# Fitting a minibinder to a methyltransferase surface

How does a small protein cover a surface that is both oily and charged? This site on bacterial ribosomal RNA large subunit methyltransferase H mixes leucines and valines with arginines and glutamates. Burying nonpolar groups is generally favorable, but stripping water from a charge is costly unless a polar partner replaces it.

The target sequence: MRLTLAAVGRLKAGAERDLLQRYVQRIAGAGKPVGLGPLTMHEIPESGRKTARERRREEGQALLAKRAGDACLICLDERGTALSSAAFAQFIASLRDRGTPEAVFALGGPDGHCESVRTQADRTIALGPMTLPHGLARVVLAEQLYRVLTILAGHPYHRG

The starting binder, 67 residues long: SNRDKFVEKLKERYPNVSDKEGYEIAKSYIEEGYTAFELLKMIKEKYGIKISPLDLLDLMMILFDVF

Computed backbone of the complex, before any changes:
Amino acid sequence: MRLTLAAVGRLKAGAERDLLQRYVQRIAGAGKPVGLGPLTMHEIPESGRKTARERRREEGQALLAKRAGDACLICLDERGTALSSAAFAQFIASLRDRGTPEAVFALGGPDGHCESVRTQADRTIALGPMTLPHGLARVVLAEQLYRVLTILAGHPYHRG
Amino acid sequence: SNRDKFVEKLKERYPNVSDKEGYEIAKSYIEEGYTAFELLKMIKEKYGIKISPLDLLDLMMILFDVF
Repeated sequence: MRLTLAAVGRLKAGAERDLLQRYVQRIAGAGKPVGLGPLTMHEIPESGRKTARERRREEGQALLAKRAGDACLICLDERGTALSSAAFAQFIASLRDRGTPEAVFALGGPDGHCESVRTQADRTIALGPMTLPHGLARVVLAEQLYRVLTILAGHPYHRG
Repeated sequence: SNRDKFVEKLKERYPNVSDKEGYEIAKSYIEEGYTAFELLKMIKEKYGIKISPLDLLDLMMILFDVF
């Protein structure tokens, strides 16, 4: 099953981008034996519209356009369900085992998600108990996906 | 061990964390499935510091380097 992060906004060069790229490489290695990944990144430009509502709508349309018809759309929102690493691993494994070709994680812009992204998502999850800056949210998702892969391989946190 | 390395790096960033506390935090991450956020919350609750995005990034860099 392919893994995709569709994120609004550009991640600037720096420590967050470097760490994200390191996790993406680990996911590519660790996911192959368990039939998951690689993790592909898609950046969507922030809307230049004048109102937050118009920006959310334009950004949401672009996020929804990244979903192929058979892909599972997972909305990342602080008001979503917070999953333990074990529960997240079980959720990802269940998608893989029923033949889902792709899981698309949608991360909204500074104004949040529009309603259509939330209503069309197959699931809404929270990455933690607080609102994250959008650059750091990418890194947190990648770390949690890497942990899922280690759990499913039966070798949590093994390096080598 | 990876736990020893984690405790060493954690104490460099948070000098008031004891060895015992550092190993409890490592156990929570490895054995109990705690996220990087939950670990940072444990550290904050013990030392009364406000969680910031920079604190989370530093903790995640430690976790990446050790685990």

Every structure and outcome here is computed, and nothing has been measured in an assay. Each variant is compared with its parent, the best design so far. Substitutions are always in the binder, and the residues they contact belong to the target.

## The loop at position 33 and its flanking helices

Q: Binder Tyr29, in helix 2, hydrogen-bonds to target Glu143 and Arg147 and rests against Tyr157. Gly33, in the following loop, makes a backbone hydrogen bond with Ser85. What do Tyr29Met and Gly33Trp do?

A: The variant ranks far worse, and the binder cannot be placed reliably. Losing the tyrosine hydroxyl or crowding the loop could be responsible.

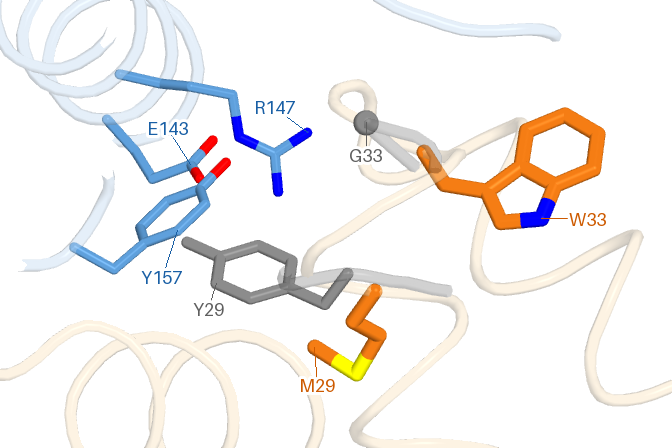
Gly33Trp and Tyr29Met are overlaid on the parent's pose near Glu143, Arg147 and Tyr157, with old side chains gray, new ones orange and target residues blue. Throughout, dashed lines are the polar contacts of just the one model drawn; the text follows the consensus of the predictions, so the two can differ.

Q: What about Gly33Asn, at that same Ser85 contact, with Asp58Glu at a helix 4 position that has no steady partner?

A: The modelled interface improves, and this becomes the parent. Asn33 keeps the Ser85 bond, hydrogen-bonds to Arg147 and touches Ile151, while Glu58 stays unengaged. Binder Ala36 gains a backbone bond with Glu143 as Tyr29 loses its bond there. The small amide, a natural partner for arginine, is the likelier contributor, though it is not tested alone.

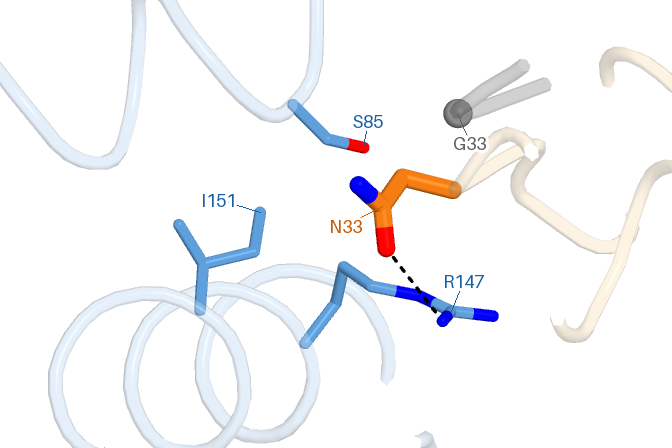
Gly33Asn is shown with target Ser85, Arg147 and Ile151.

Q: Binder Phe37, in helix 3, covers target Leu127 through Met130, plus Leu132. What if Phe37Ser accompanies Asn33Glu, which replaces the amide bonded to Arg147?

A: The pair is predicted to impair binding severely. The binder sits differently, with Glu33 disengaged and Ser37 bonded to the backbone of Ala15. Serine probably offers too little nonpolar surface for the original patch.

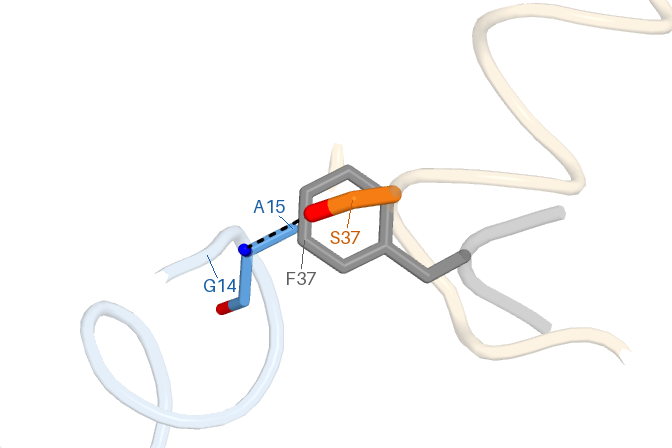
Phe37Ser appears near target Gly14 and Ala15, with the parent overlaid on the new pose.

## The nonpolar face and its borders

Q: In binder helix 4, Pro53 touches target Pro133, and Leu57 touches Glu16 and Leu136. How do Pro53Trp and Leu57Trp fare?

A: They rank far worse, yielding no dependable pose. Two indole rings may be more than this face can accommodate.

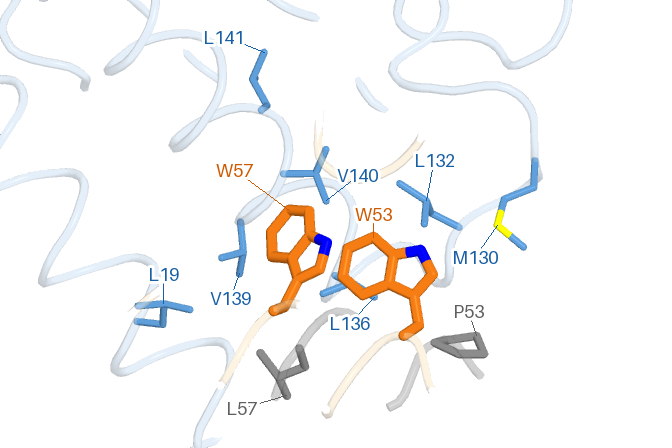
Leu57Trp and Pro53Trp are overlaid on the parent's pose near target Leu19, Leu132, Leu136 and Val140.

Q: Binder Tyr34 makes a backbone bond with Arg147, and Met60 lies against Val139, Val140 and Glu143. What follows from Tyr34Ala with Met60Phe?

A: The modelled interface deteriorates. Ala34 keeps the backbone bond, and Phe60 adds Leu136 to methionine's contacts. Binder Tyr29 regains its Glu143 bond, but Ala36 loses its own and Asn33 no longer packs against Arg147. These trades do not clearly explain the decline.

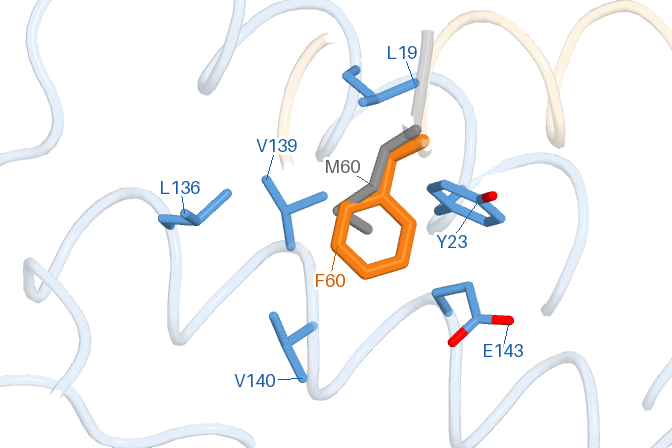
Met60Phe is shown among target Leu136, Val139, Val140 and Glu143.

Q: Binder Asn33 links Ser85 and Arg147, while Phe37 covers the patch around Pro129. What happens with Asn33Gln and Phe37Glu?

A: Predicted binding is greatly impaired, and no trustworthy placement emerges. A carboxylate would be costly to bury on that nonpolar patch, and the longer amide may also fit poorly.

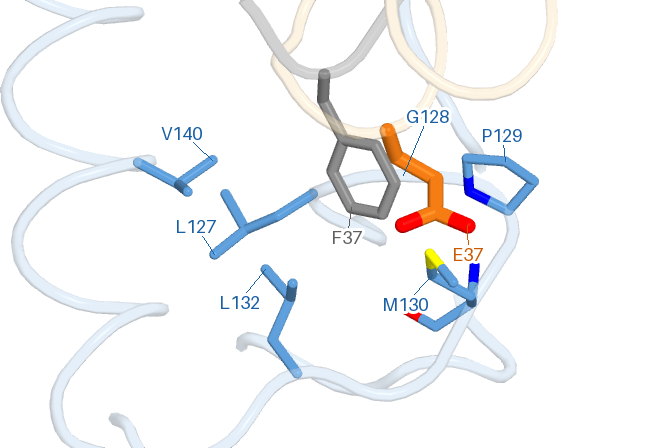
Phe37Glu is overlaid on the parent's pose beside target Leu127, Pro129, Met130 and Leu132.

Q: Suppose Asn33Glu, beside Arg147, comes with Leu56Lys, where the binder's leucine touches Leu136?

A: This ranks worse. Lys56 still reaches Leu136, but Glu33 only grazes Ser85, Ala86 and Arg147, and the hydrogen bonds at this position are gone. An opposite charge nearby does not guarantee a salt bridge. The drop is smaller than with Asn33Glu and Phe37Ser, suggesting that serine contributes to that larger loss.

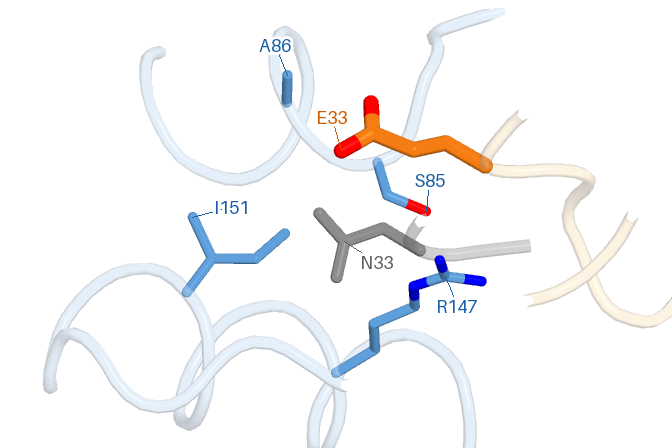
Asn33Glu is shown with target Ser85, Ala86, Arg147 and Ile151.

Q: Binder Glu38 just brushes Ser85, and Leu57 sits against Glu16 and Leu136. What is the effect of Glu38Gln with Leu57Val?

A: The modelled interface deteriorates sharply. Val57 keeps both partners and adds Ala15, binder Met61 gains Leu19, and Asn33 loses Ile151. The contacts hardly account for so large a fall. Valine's weaker preference for helices or the lost charge might matter.

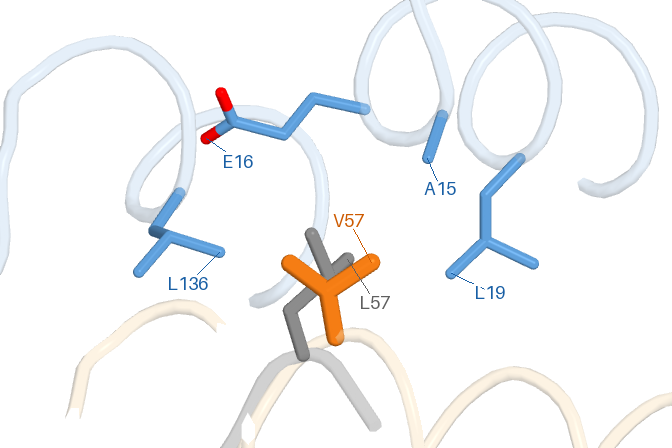
Leu57Val is shown with target Ala15, Glu16, Leu19 and Leu136.

## The Tyr157 edge and Pro129 patch of the target

Q: Binder Tyr29 and the terminal Phe67 both lean on Tyr157, and Tyr29 has a backbone bond with Arg147. What comes of Tyr29Gln and Phe67Met?

A: They are predicted to impair binding. In a different pose, Gln29 has no lasting contact and Met67 merely skims target Gly29. One or both aromatic rings probably help hold the binder at Tyr157.

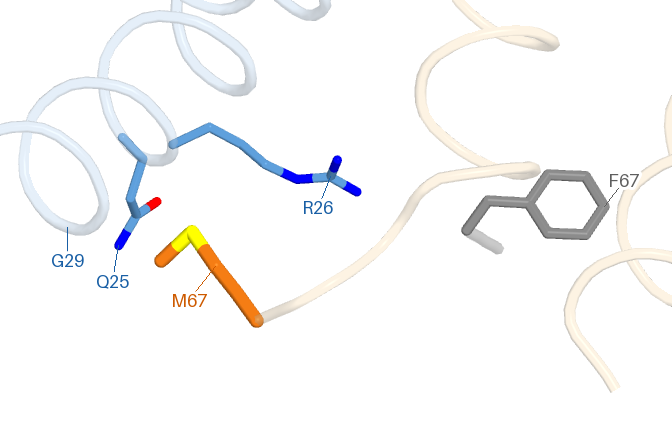
Phe67Met appears near target Gln25, Arg26 and Gly29, with the parent overlaid on the new pose.

Q: Binder Phe37 lies over Pro129 and Met130, and Pro53 meets nearby Pro133. How does the design respond to Phe37Lys and Pro53Glu?

A: It ranks far worse, with no reliable bound arrangement. Both substitutions bring charge to nonpolar contacts, where shedding water probably goes unrepaid.

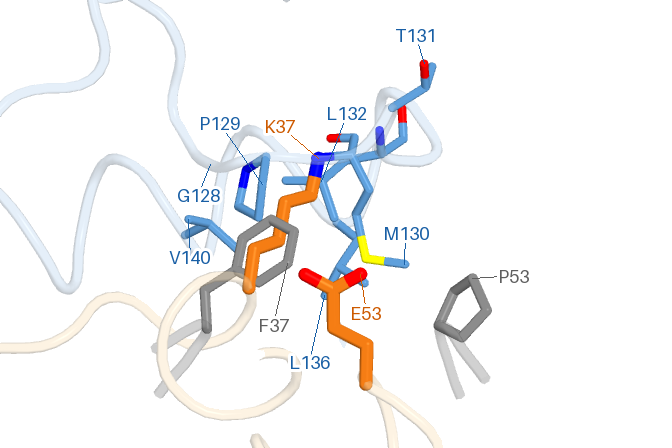
Phe37Lys and Pro53Glu are overlaid on the parent's pose near target Pro129, Met130, Leu132 and Leu136.

Q: Binder Asp65 forms a salt bridge with Arg22. What if Asp65Asn joins Tyr29Arg, which replaces the ring resting on Tyr157?

A: The modelled interface deteriorates. The pose shifts, and Arg29 forms a salt bridge with Glu143 but also lies close to the positive Arg147. Asn65 loses the Arg22 bridge and only brushes Arg26. Repulsion and the lost ion pair plausibly outweigh the new attraction.

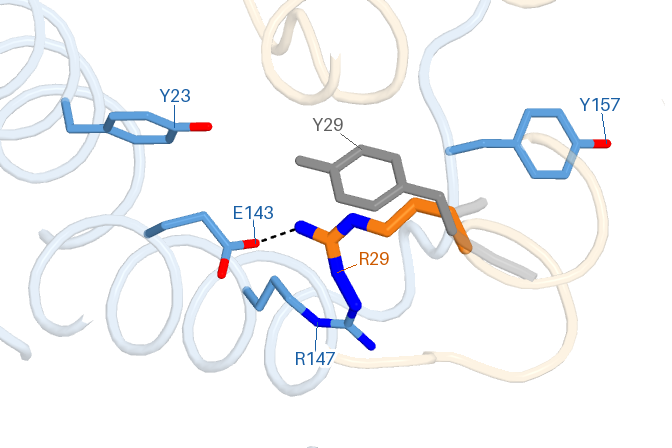
Tyr29Arg is shown with target Tyr23, Glu143, Arg147 and Tyr157.

Q: Binder Ile30 lightly touches Arg147 and Tyr157, while Phe37 spreads over the patch from Leu127 to Leu132. Where do Ile30Val and Phe37Val lead?

A: They are predicted to improve binding, and both carry forward. Val30 keeps the same light contacts. Val37 holds Pro129 and Met130 and reaches Val140, and binder Lys41 settles against Pro129. Alongside the serine, glutamate and lysine variants, this suggests that position 37 needs nonpolar character more than size, although each comes with a second substitution.

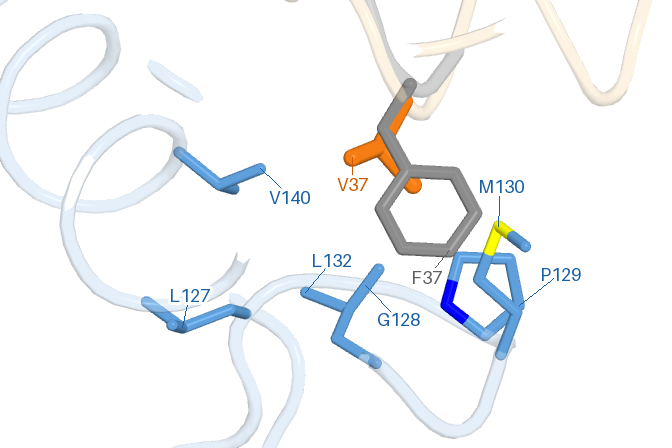
Phe37Val is shown with target Leu127, Pro129, Met130, Leu132 and Val140.

## Helix 4 and the target's helices

Q: Binder Ser28 has no steady partner, and Met61 grazes Ala15 and Leu19. What do Ser28Ala and Met61Leu bring?

A: The ranking is essentially unchanged, so the parent stays. Ala28 remains unengaged, and Leu61 rests more fully on Leu19, apparently with little net effect.

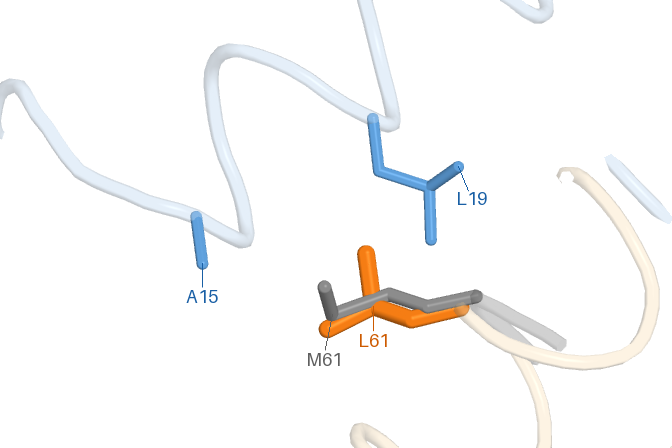
Met61Leu is shown with target Ala15 and Leu19.

Q: Binder Phe64 nestles among Leu19, Arg22, Tyr23 and Arg26. How does Phe64Tyr fare alongside Asn33Gly, which removes the side chain touching Arg147 and Ile151?

A: The variant ranks worse. Tyr64 keeps the same partners, whereas Gly33 retains only the Ser85 backbone bond. This supports a role for asparagine, though a cost from the added hydroxyl cannot be excluded.

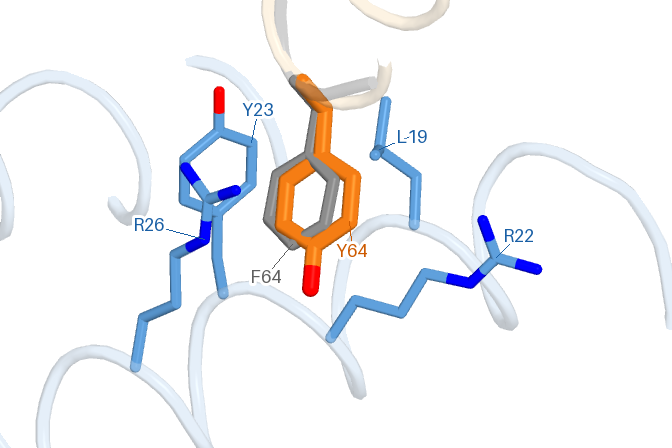
Phe64Tyr is shown with target Leu19, Arg22, Tyr23 and Arg26.

Q: The backbone of binder Ala36 bonds to Glu143, and Asp65 pairs with Arg22. What about Ala36Pro with Asp65Glu?

A: Predicted binding is impaired. Pro36 touches Glu143 but has no backbone NH to donate, Glu65 finds no steady partner, and binder Lys41 leaves Pro129. Either lost polar interaction could explain the result.

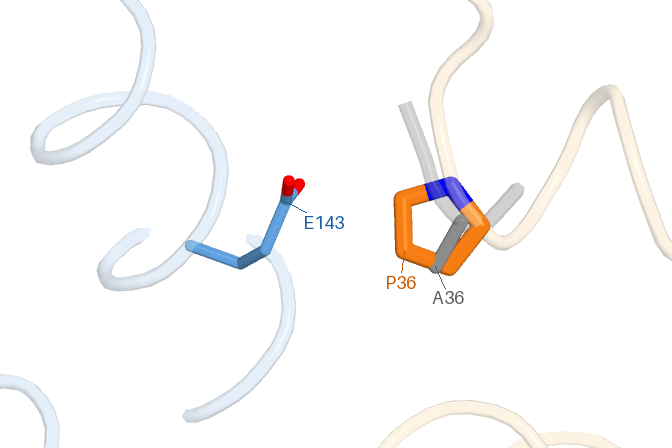
Ala36Pro is shown beside target Glu143.

Q: Binder Pro53 still meets Pro133, and Met60 covers Val139, Val140 and Glu143. What happens with Pro53Leu and Met60Phe?

A: The modelled interface improves, giving a new parent. Yet Leu53 only skims Leu132, Leu136 and Val140, and Phe60 has no steady contact. The pose shifts: binder Leu57 now covers methionine's former site, Tyr29 bonds to Glu143 again, and Arg3 reaches Tyr157. Replacing proline may let helix 4 reseat. Since Met60Phe also appears in a variant that ranks worse, its effect may depend on its companions.

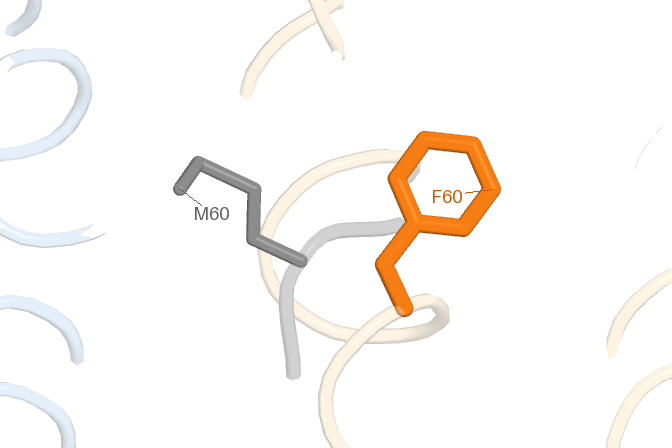
Met60Phe is shown with the parent overlaid on the new pose and no target residue near enough to draw.

## Helix 2 and the target's tail

Q: Binder Val30 now rests on Tyr157 and makes a backbone bond with His158, while Glu31 brushes Tyr157. What do Val30Met and Glu31Met do?

A: They rank far worse. Met30 keeps Tyr157 but loses the His158 bond, although Met31 touches His158 and binder Phe67 gains His155. Binder Arg3 leaves Tyr157, Thr35 leaves Gln144, and Asn33 loses its Ser85 bond. The methionines may displace the neighboring loop.

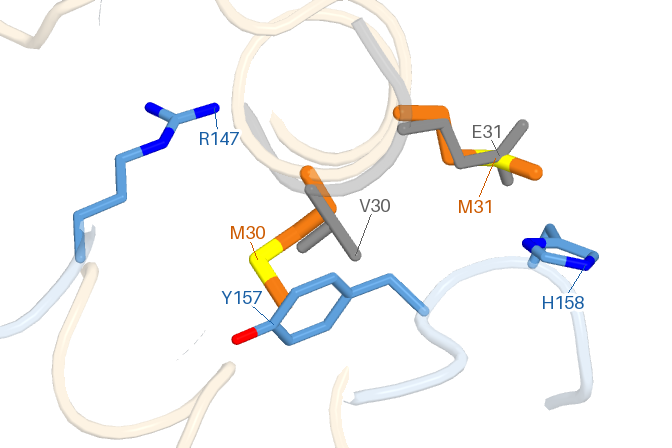
Val30Met and Glu31Met are shown with target Arg147, Tyr157 and His158.

## The whole interface

The best design carries Ile30Val, Gly33Asn, Phe37Val, Pro53Leu, Asp58Glu and Met60Phe. It ranks far better than the start, and its interface is predicted with confidence.

Its sequence: SNRDKFVEKLKERYPNVSDKEGYEIAKSYVEENYTAVELLKMIKEKYGIKISLLDLLELFMILFDVF

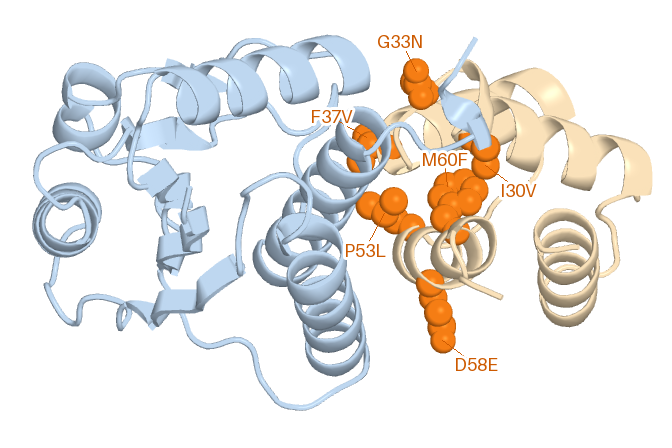
The final complex shows the target in pale blue, the binder in pale orange and the side chains that differ from the start as orange spheres.

What does this target want from a binder? The predictions favor neutral hydrogen-bonding groups around target Glu143 and Arg147. Binder Tyr29 engages both, Asn33 links Ser85, Arg147 and His158, and the backbone of Tyr34 also bonds to Arg147. They favor compact nonpolar side chains nearby, with binder Val30 on Tyr157 and Val37 on Pro129, Met130 and Val140.

Along helix 4, the favored pose uses larger nonpolar residues: binder Leu54 on Leu19 and Leu136, Leu57 on Val139 and Val140, Met61 on Tyr23, and Phe64 on Tyr146 and Thr150. Binder acids Glu58 and Asp65 pair with target Arg22 and Arg26, respectively.

Because substitutions come in pairs, lessons about single positions remain inferences. The predictions disfavor polar or charged residues at binder position 37, side chains larger than asparagine at 33, replacement of Tyr29 or Asp65, proline at 36, paired tryptophans at 53 and 57, and paired methionines at 30 and 31.